The target is a thioesterase domain-containing protein from Dikarya, and the sequence used here may be a single domain of it. The binding site lies across several strands and their neighboring loops, where nonpolar side chains and exposed backbone sit beside lysines and arginines.

Target sequence: MALEVLKSRRRGDYNFALEYRTRWSDNDMYHHMNNSVYYYLFDSVVNTYLIKHCALHPPTSLDIGLVVHSHCNYFAPVEFPAVVDLALRVNKLGKSSVTYEIGVFEQGQEEVKAVGEFIHVFVDRESRRPRKDGMTEALKTGLEKLVVEKSKL

The starting design is a 69-residue minibinder built from strands: GEPIEFDDDHYKIVGQVYYEEDEDGNKSYVYLLYIYDKDDDDEDNYYESYIYEYYDKDDNLINSDLEYQ

The two are predicted to dock like this:
Amino acid sequence: MALEVLKSRRRGDYNFALEYRTRWSDNDMYHHMNNSVYYYLFDSVVNTYLIKHCALHPPTSLDIGLVVHSHCNYFAPVEFPAVVDLALRVNKLGKSSVTYEIGVFEQGQEEVKAVGEFIHVFVDRESRRPRKDGMTEALKTGLEKLVVEKSKL
Amino acid sequence: GEPIEFDDDHYKIVGQVYYEEDEDGNKSYVYLLYIYDKDDDDEDNYYESYIYEYYDKDDNLINSDLEYQ
């Protein structure tokens, strides 16, 4: 994905969002959100969606989302204190894989601060291997609601 | 470790998983993975991922670490 396309992301490019109030401990000595914190927030918004909308129950679900890759493009810092919107979409939905995109927005500002990529592979809890039939119907149905079509200009 | 392989319409992943369980039933998984994006024009490009997960005896995730290339 070209960086200028990512930098032009707006909240309307996403189908789900989670509000997060930053903590003092999130920040480096320049009052900017530490790069490692973005990764924790990506994990949080993705799992919130899976729990609330895909019938995932982490203690008992047969499927586990293994995070196999994450990447972040930083366009501007998130300064403390802030309330951010963690906006979520699905760019690719495979038989067992999901490629999420997360846009990080500061409340009151239109411009995206960072855009992350986050890849799950759903595996069986016991074998740690993908199922032959892929992810569950509940996962597919919930994640399909986040899929964004490529025809956008 | 044990071989792991995954192949769907978007990714091919190959690697190793290392599993340990302690006497209290706590479990650790270490994954060393090569991820090939099938939508990438260059078939030789891949991501490398190191994944650590630590679970208690009741399968609650209590610690994790993730390194990417």

Each design adds mutations to the parent, meaning the best design so far, and is compared with it. All structures and binding effects described here, however reasonable, are computed rather than measured.

## Design 1: Positions 10 and 68

With H10->F and Y68->Q, computed binding goes up. In a binder loop, H10 touches only target K92, whereas the larger, nonpolar phenylalanine also reaches L93 and G94. On the fifth strand, glutamine gives up tyrosine's hydrogen bond to target Y39 but bonds to target H69 and the S70 backbone. Either change could explain the gain, and both pass into the new parent.

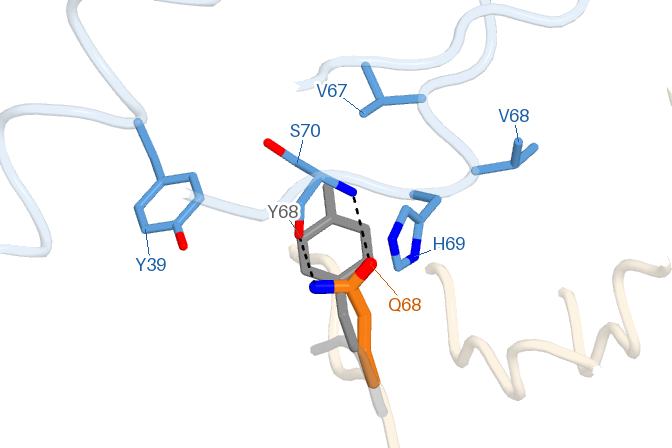
Y68->Q near target Y39, H69 and S70, with the old side chain in gray, the new one in orange and target residues in blue. Each close-up shows one of several predicted models, with close polar atoms joined by dashes; the text counts only contacts that most of the models share.

## Design 2: Positions 6, 8 and 55

The combination F6->L, D8->Q and Y55->Q is predicted to bind far more weakly, and no reliable pose emerges. In the parent, F6 rests on nonpolar target L66, V121, V123 and P130, D8 hydrogen-bonds to the backbone of target K95 through S97, and Y55 bonds to target R128. Altering these anchors together probably removes too much support, so the parent stays.

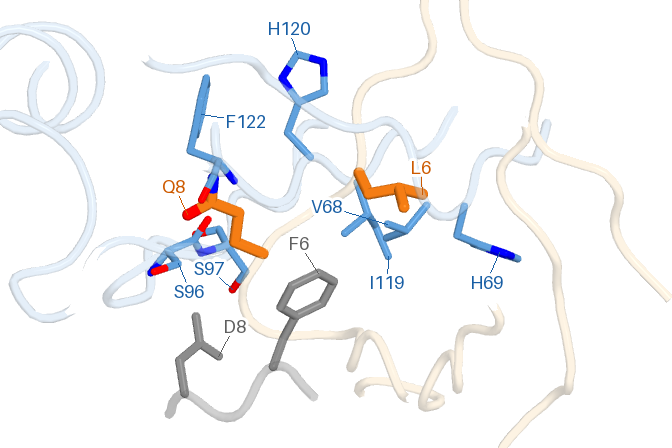
D8->Q and F6->L overlaid on the parent's pose, near target S96, S97 and I119.

## Design 3: Positions 51, 65 and 68

Computed binding goes down with I51->V, D65->Q and Q68->Y. The shorter valine loses isoleucine's packing against target L66 and V68 and only grazes V67. Tyrosine lies against target Y39 and S70 without glutamine's hydrogen bonds, while binder position 65 makes no lasting contact in either form. The cost may come from 51, 68 or both, and nothing is kept.

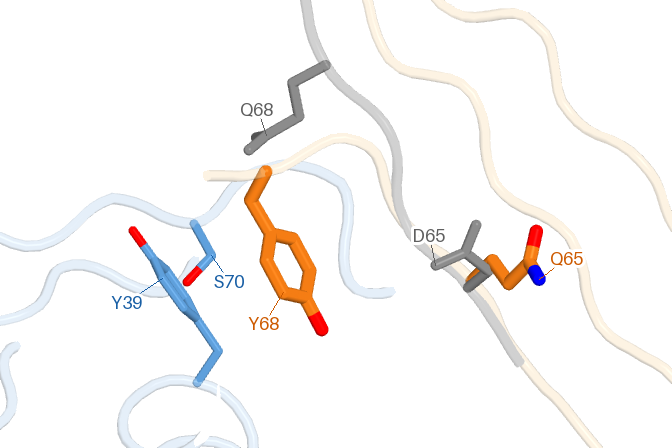
Q68->Y and D65->Q, with target Y39 and S70.

## Design 4: Positions 31 and 51

Introducing Y31->W and I51->F lowers predicted binding. Tryptophan meets the same target residues as tyrosine, L66 and R128, while phenylalanine retains target L66 but loses V68. The larger rings may fit this surface less well, and the parent is retained.

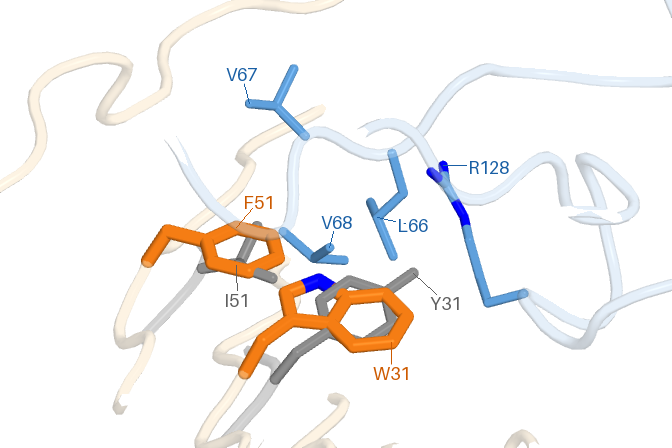
Y31->W and I51->F beside target L66, V68 and R128.

## Design 5: Positions 38 and 53

After K38->D and E53->Q, computed binding drops sharply and the binder adopts another pose. Its loop position 38 has no stable target contact before or after. E53, on the fourth strand, forms a salt bridge with target R128 that neutral glutamine cannot reproduce. That loss is a likely cause, although the charge reversal at 38 may contribute. Both mutations are discarded.

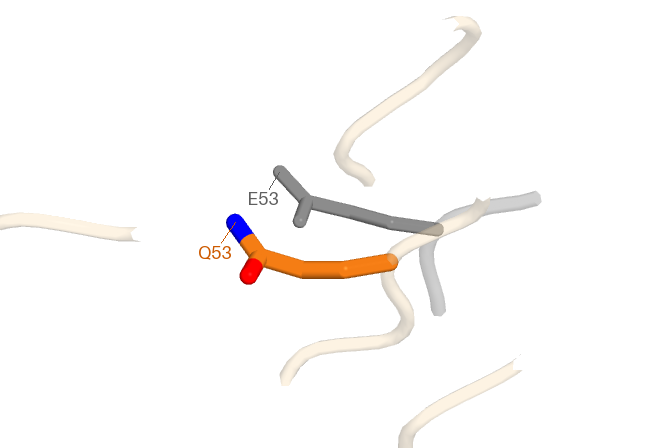
E53->Q, with no target residue near enough to be drawn.

## Design 6: Positions 35 and 66

A binder carrying I35->M and L66->I is predicted to bind much more weakly. In the parent, both residues lie against target V68, and binder L66 also touches target H69. The variant docks differently, with methionine at target R128 and isoleucine at target P130 and K132. Since both replacements are hydrophobic, side-chain shape seems to matter here. The parent stands.

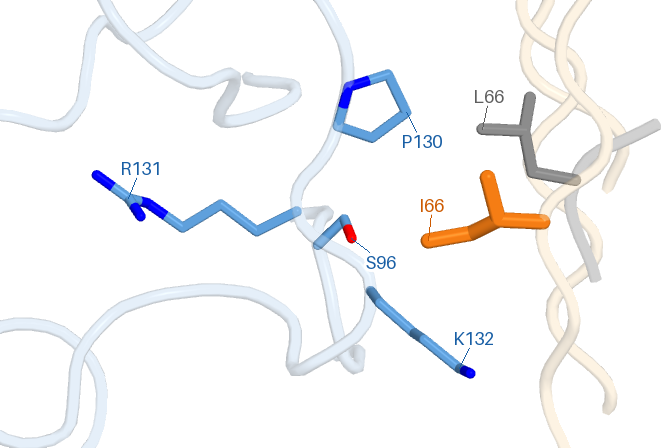
Binder L66->I, with target S96, P130, R131 and K132.

## Design 7: Positions 5, 29 and 55

Together, E5->Q, Y29->E and Y55->F send computed binding steeply down. Both parent tyrosines lie against target R128, and Y55 hydrogen-bonds to it, while E5 only brushes target P130. In the altered pose, E29 pairs with target K92, F55 meets target K92 and G94, and Q5 has no regular partner. Losing a ring and a hydroxyl around the arginine plausibly unseats the binder. None of these mutations is kept.

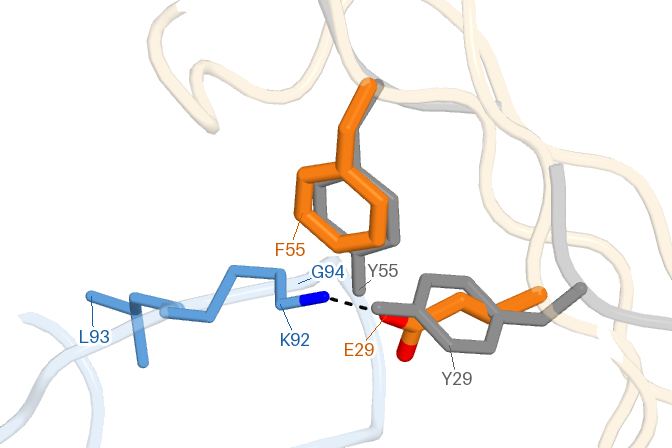
Y55->F and Y29->E, with target K92, L93 and G94.

## Design 8: Positions 3 and 6

P3->L with F6->H causes a large fall in predicted binding. The parent's first strand holds target R129 through the P3 backbone and covers the patch around target V121 with F6. The pose changes, and neither replacement stays in contact. Histidine is probably too polar for that patch, though removing proline may also loosen the strand. The parent is unchanged.

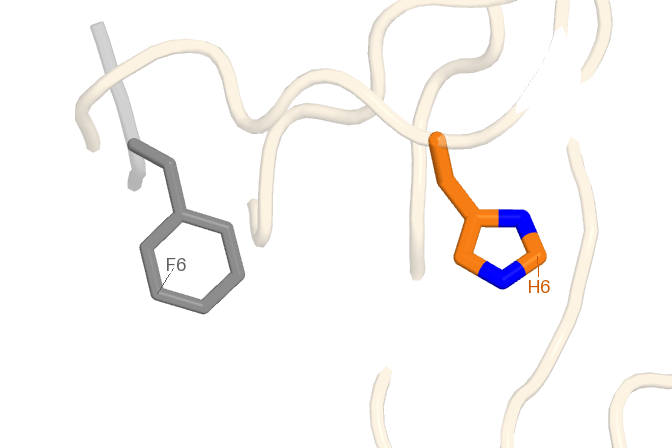
F6->H, with no target residue within drawing range.

## Design 9: Positions 47, 51 and 53

With Y47->Q, I51->R and E53->D, the binder is expected to bind far more weakly. These fourth-strand positions normally meet target H69, target L66 and V68, and target R128, respectively. All lose those contacts as the pose shifts. Arginine brings charge to a nonpolar surface, and aspartate may be too short for the salt bridge, but their effects cannot be separated. The design is set aside.

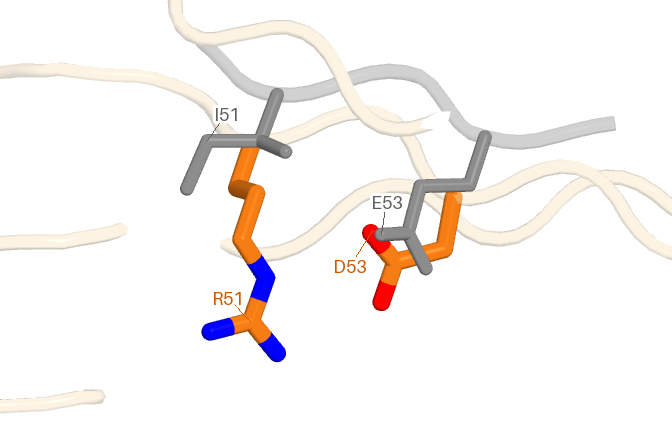
I51->R and E53->D, with no target residue close enough to appear.

## Design 10: Positions 11 and 51

Computed binding declines with Y11->L and I51->M. On the second strand, tyrosine covers target S97 and I119 and hydrogen-bonds to T99; leucine, shorter and lacking a hydroxyl, reaches only S97. Methionine keeps target L66 but loses V68, which binder I13 now touches. Reduced coverage at either position could be responsible, and the parent remains.

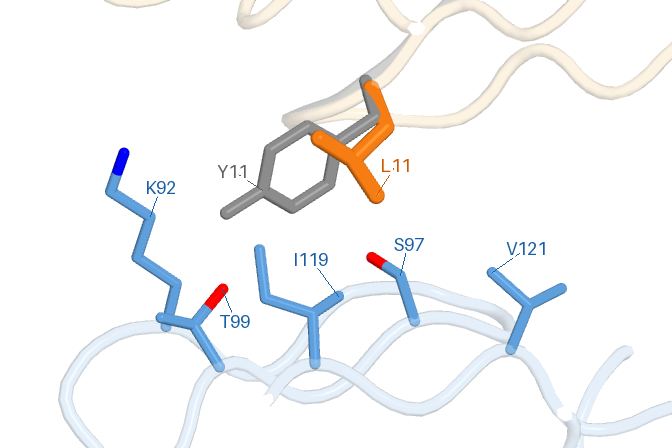
Y11->L near target S97, T99 and I119.

## Design 11: Positions 39 and 51

D39->Q and I51->V leave computed binding about level. A hydrogen bond replaces the binder loop's salt bridge from position 39 to target K92, and valine holds target V68 while losing L66. Valine can therefore be tolerated, which suggests that it does not explain design 3 alone. With no clear gain, neither mutation is adopted.

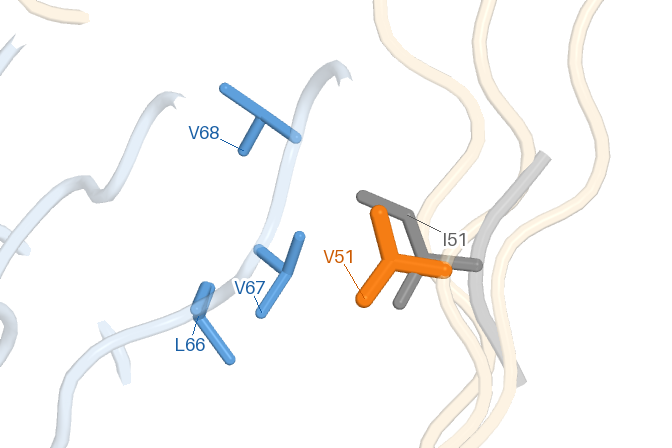
I51->V beside target L66, V67 and V68.

## Design 12: Positions 31 and 47

The pair Y31->L and Y47->F is predicted to bind much more weakly. F47 still lies against target H69, but L31, on the third strand, only skims target L66 and loses R128. Binder Y29 and Y55 also stop packing against that arginine. The Y31 ring may organize this whole cluster, although the missing hydroxyl at 47 could matter too. The parent is kept.

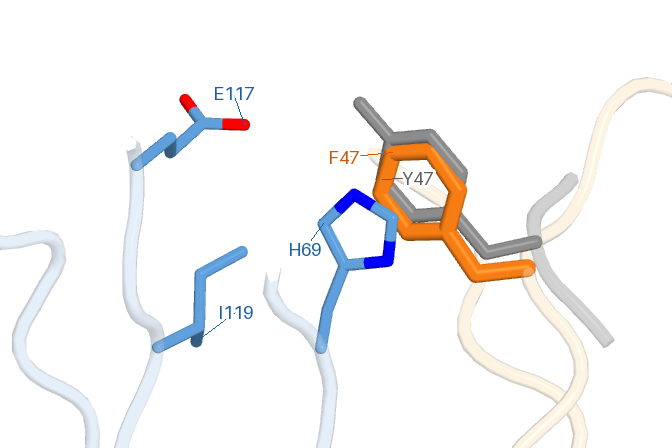
Y47->F near target H69, E117 and I119.

## Design 13: Positions 17 and 64

With V17->I and S64->Q, the binder is predicted to bind more tightly. Valine only grazes target R129, whereas isoleucine settles against target R128. On the fifth strand, serine has no lasting contact, but the longer glutamine hydrogen-bonds to the backbone of target G65 and V67 and touches target L66. Its amide suits exposed backbone and is a plausible source of the gain. Both mutations enter the new parent.

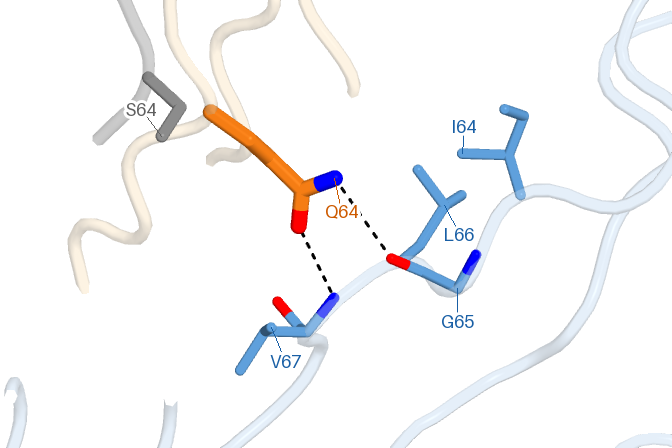
S64->Q beside target I64, G65, L66 and V67.

## Design 14: Positions 2, 4 and 35

Computed binding falls heavily with E2->V, I4->M and I35->V, and the pose becomes uncertain. In the parent, E2 lightly touches target R129, I4 packs against it, and I35 sits on target V68. Removing a negative charge near the arginine or shortening the side chain at 35 could each hurt, but no pose is dependable enough to tell. The mutations are dropped.

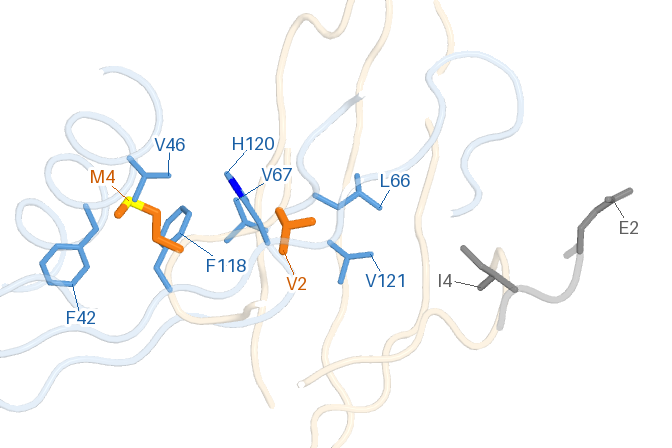
I4->M and E2->V overlaid on the parent's pose, with target L66, V67 and V121.

## Design 15: Positions 7, 32 and 65

Adding D7->E, L32->K and D65->E makes computed binding go up. None of these strand positions consistently touches the target, before or after. Elsewhere, binder F6 loses target S97 and binder I17 loses target R128, so the contacts do not explain the gain. An effect on the binder's own sheet is possible. This design becomes the parent.

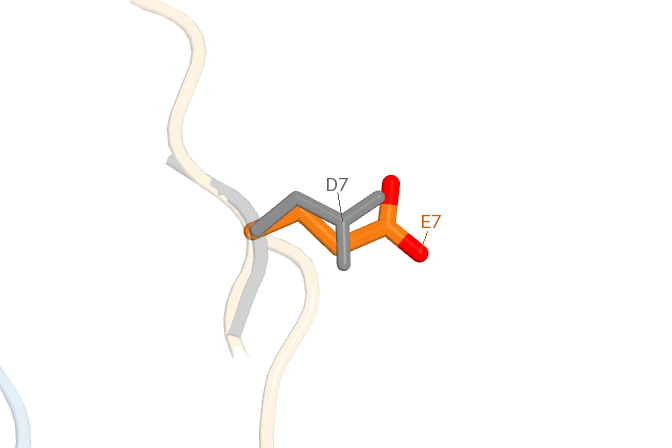
D7->E, with no target residue near enough to be shown.

## Design 16: Positions 4 and 68

Predicted binding is essentially unchanged by I4->M and Q68->M. M4 trades isoleucine's packing on target R129 for glancing contacts in the same region. M68 lies against target H69 and S70 without glutamine's hydrogen bonds, suggesting that those bonds are dispensable. The result also argues against I4->M as the sole cause in design 14. The parent stays.

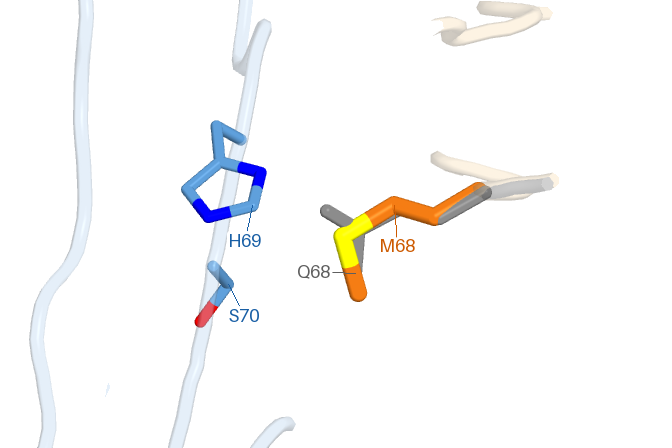
Q68->M beside target H69 and S70.

## The resulting binder

Design 15 is the best overall, carrying D7->E, H10->F, V17->I, L32->K, S64->Q, D65->E and Y68->Q. It is predicted to bind far more tightly than the starting design, and its interface is modelled with confidence.

Final sequence: GEPIEFEDDFYKIVGQIYYEEDEDGNKSYVYKLYIYDKDDDDEDNYYESYIYEYYDKDDNLINQELEQQ

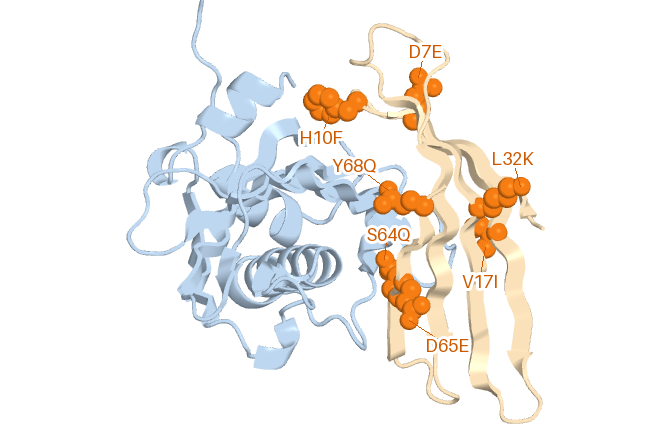
The whole final complex, with the target in pale blue, the binder in pale orange and side chains that differ from the start as orange spheres.

## What the target asks of a binder

Because mutations come in groups, the role of each position is inferred. The predictions favor surrounding target R128 with binder tyrosines at 29, 31 and 55 and a glutamate at 53. The nonpolar target strand around L66 and V68 suits aliphatic residues: binder I35, L66 and I51, with valine sometimes tolerated at 51.

Toward target V121 and the K92 to T99 stretch, the predictions favor phenylalanines at binder positions 6 and 10, tyrosine at 11 and aspartate at 8. Exposed target backbone suits binder Q64, while position 68 accepts glutamine or methionine near target H69. Acidic binder residues 37 and 39 complement target K92, though 39 can be neutral.

The predictions argue against stripping rings or charge from around target R128, placing polar or charged side chains on the nonpolar patches, enlarging binder positions 31 and 51 together, and assuming that one hydrophobic shape can stand in for another.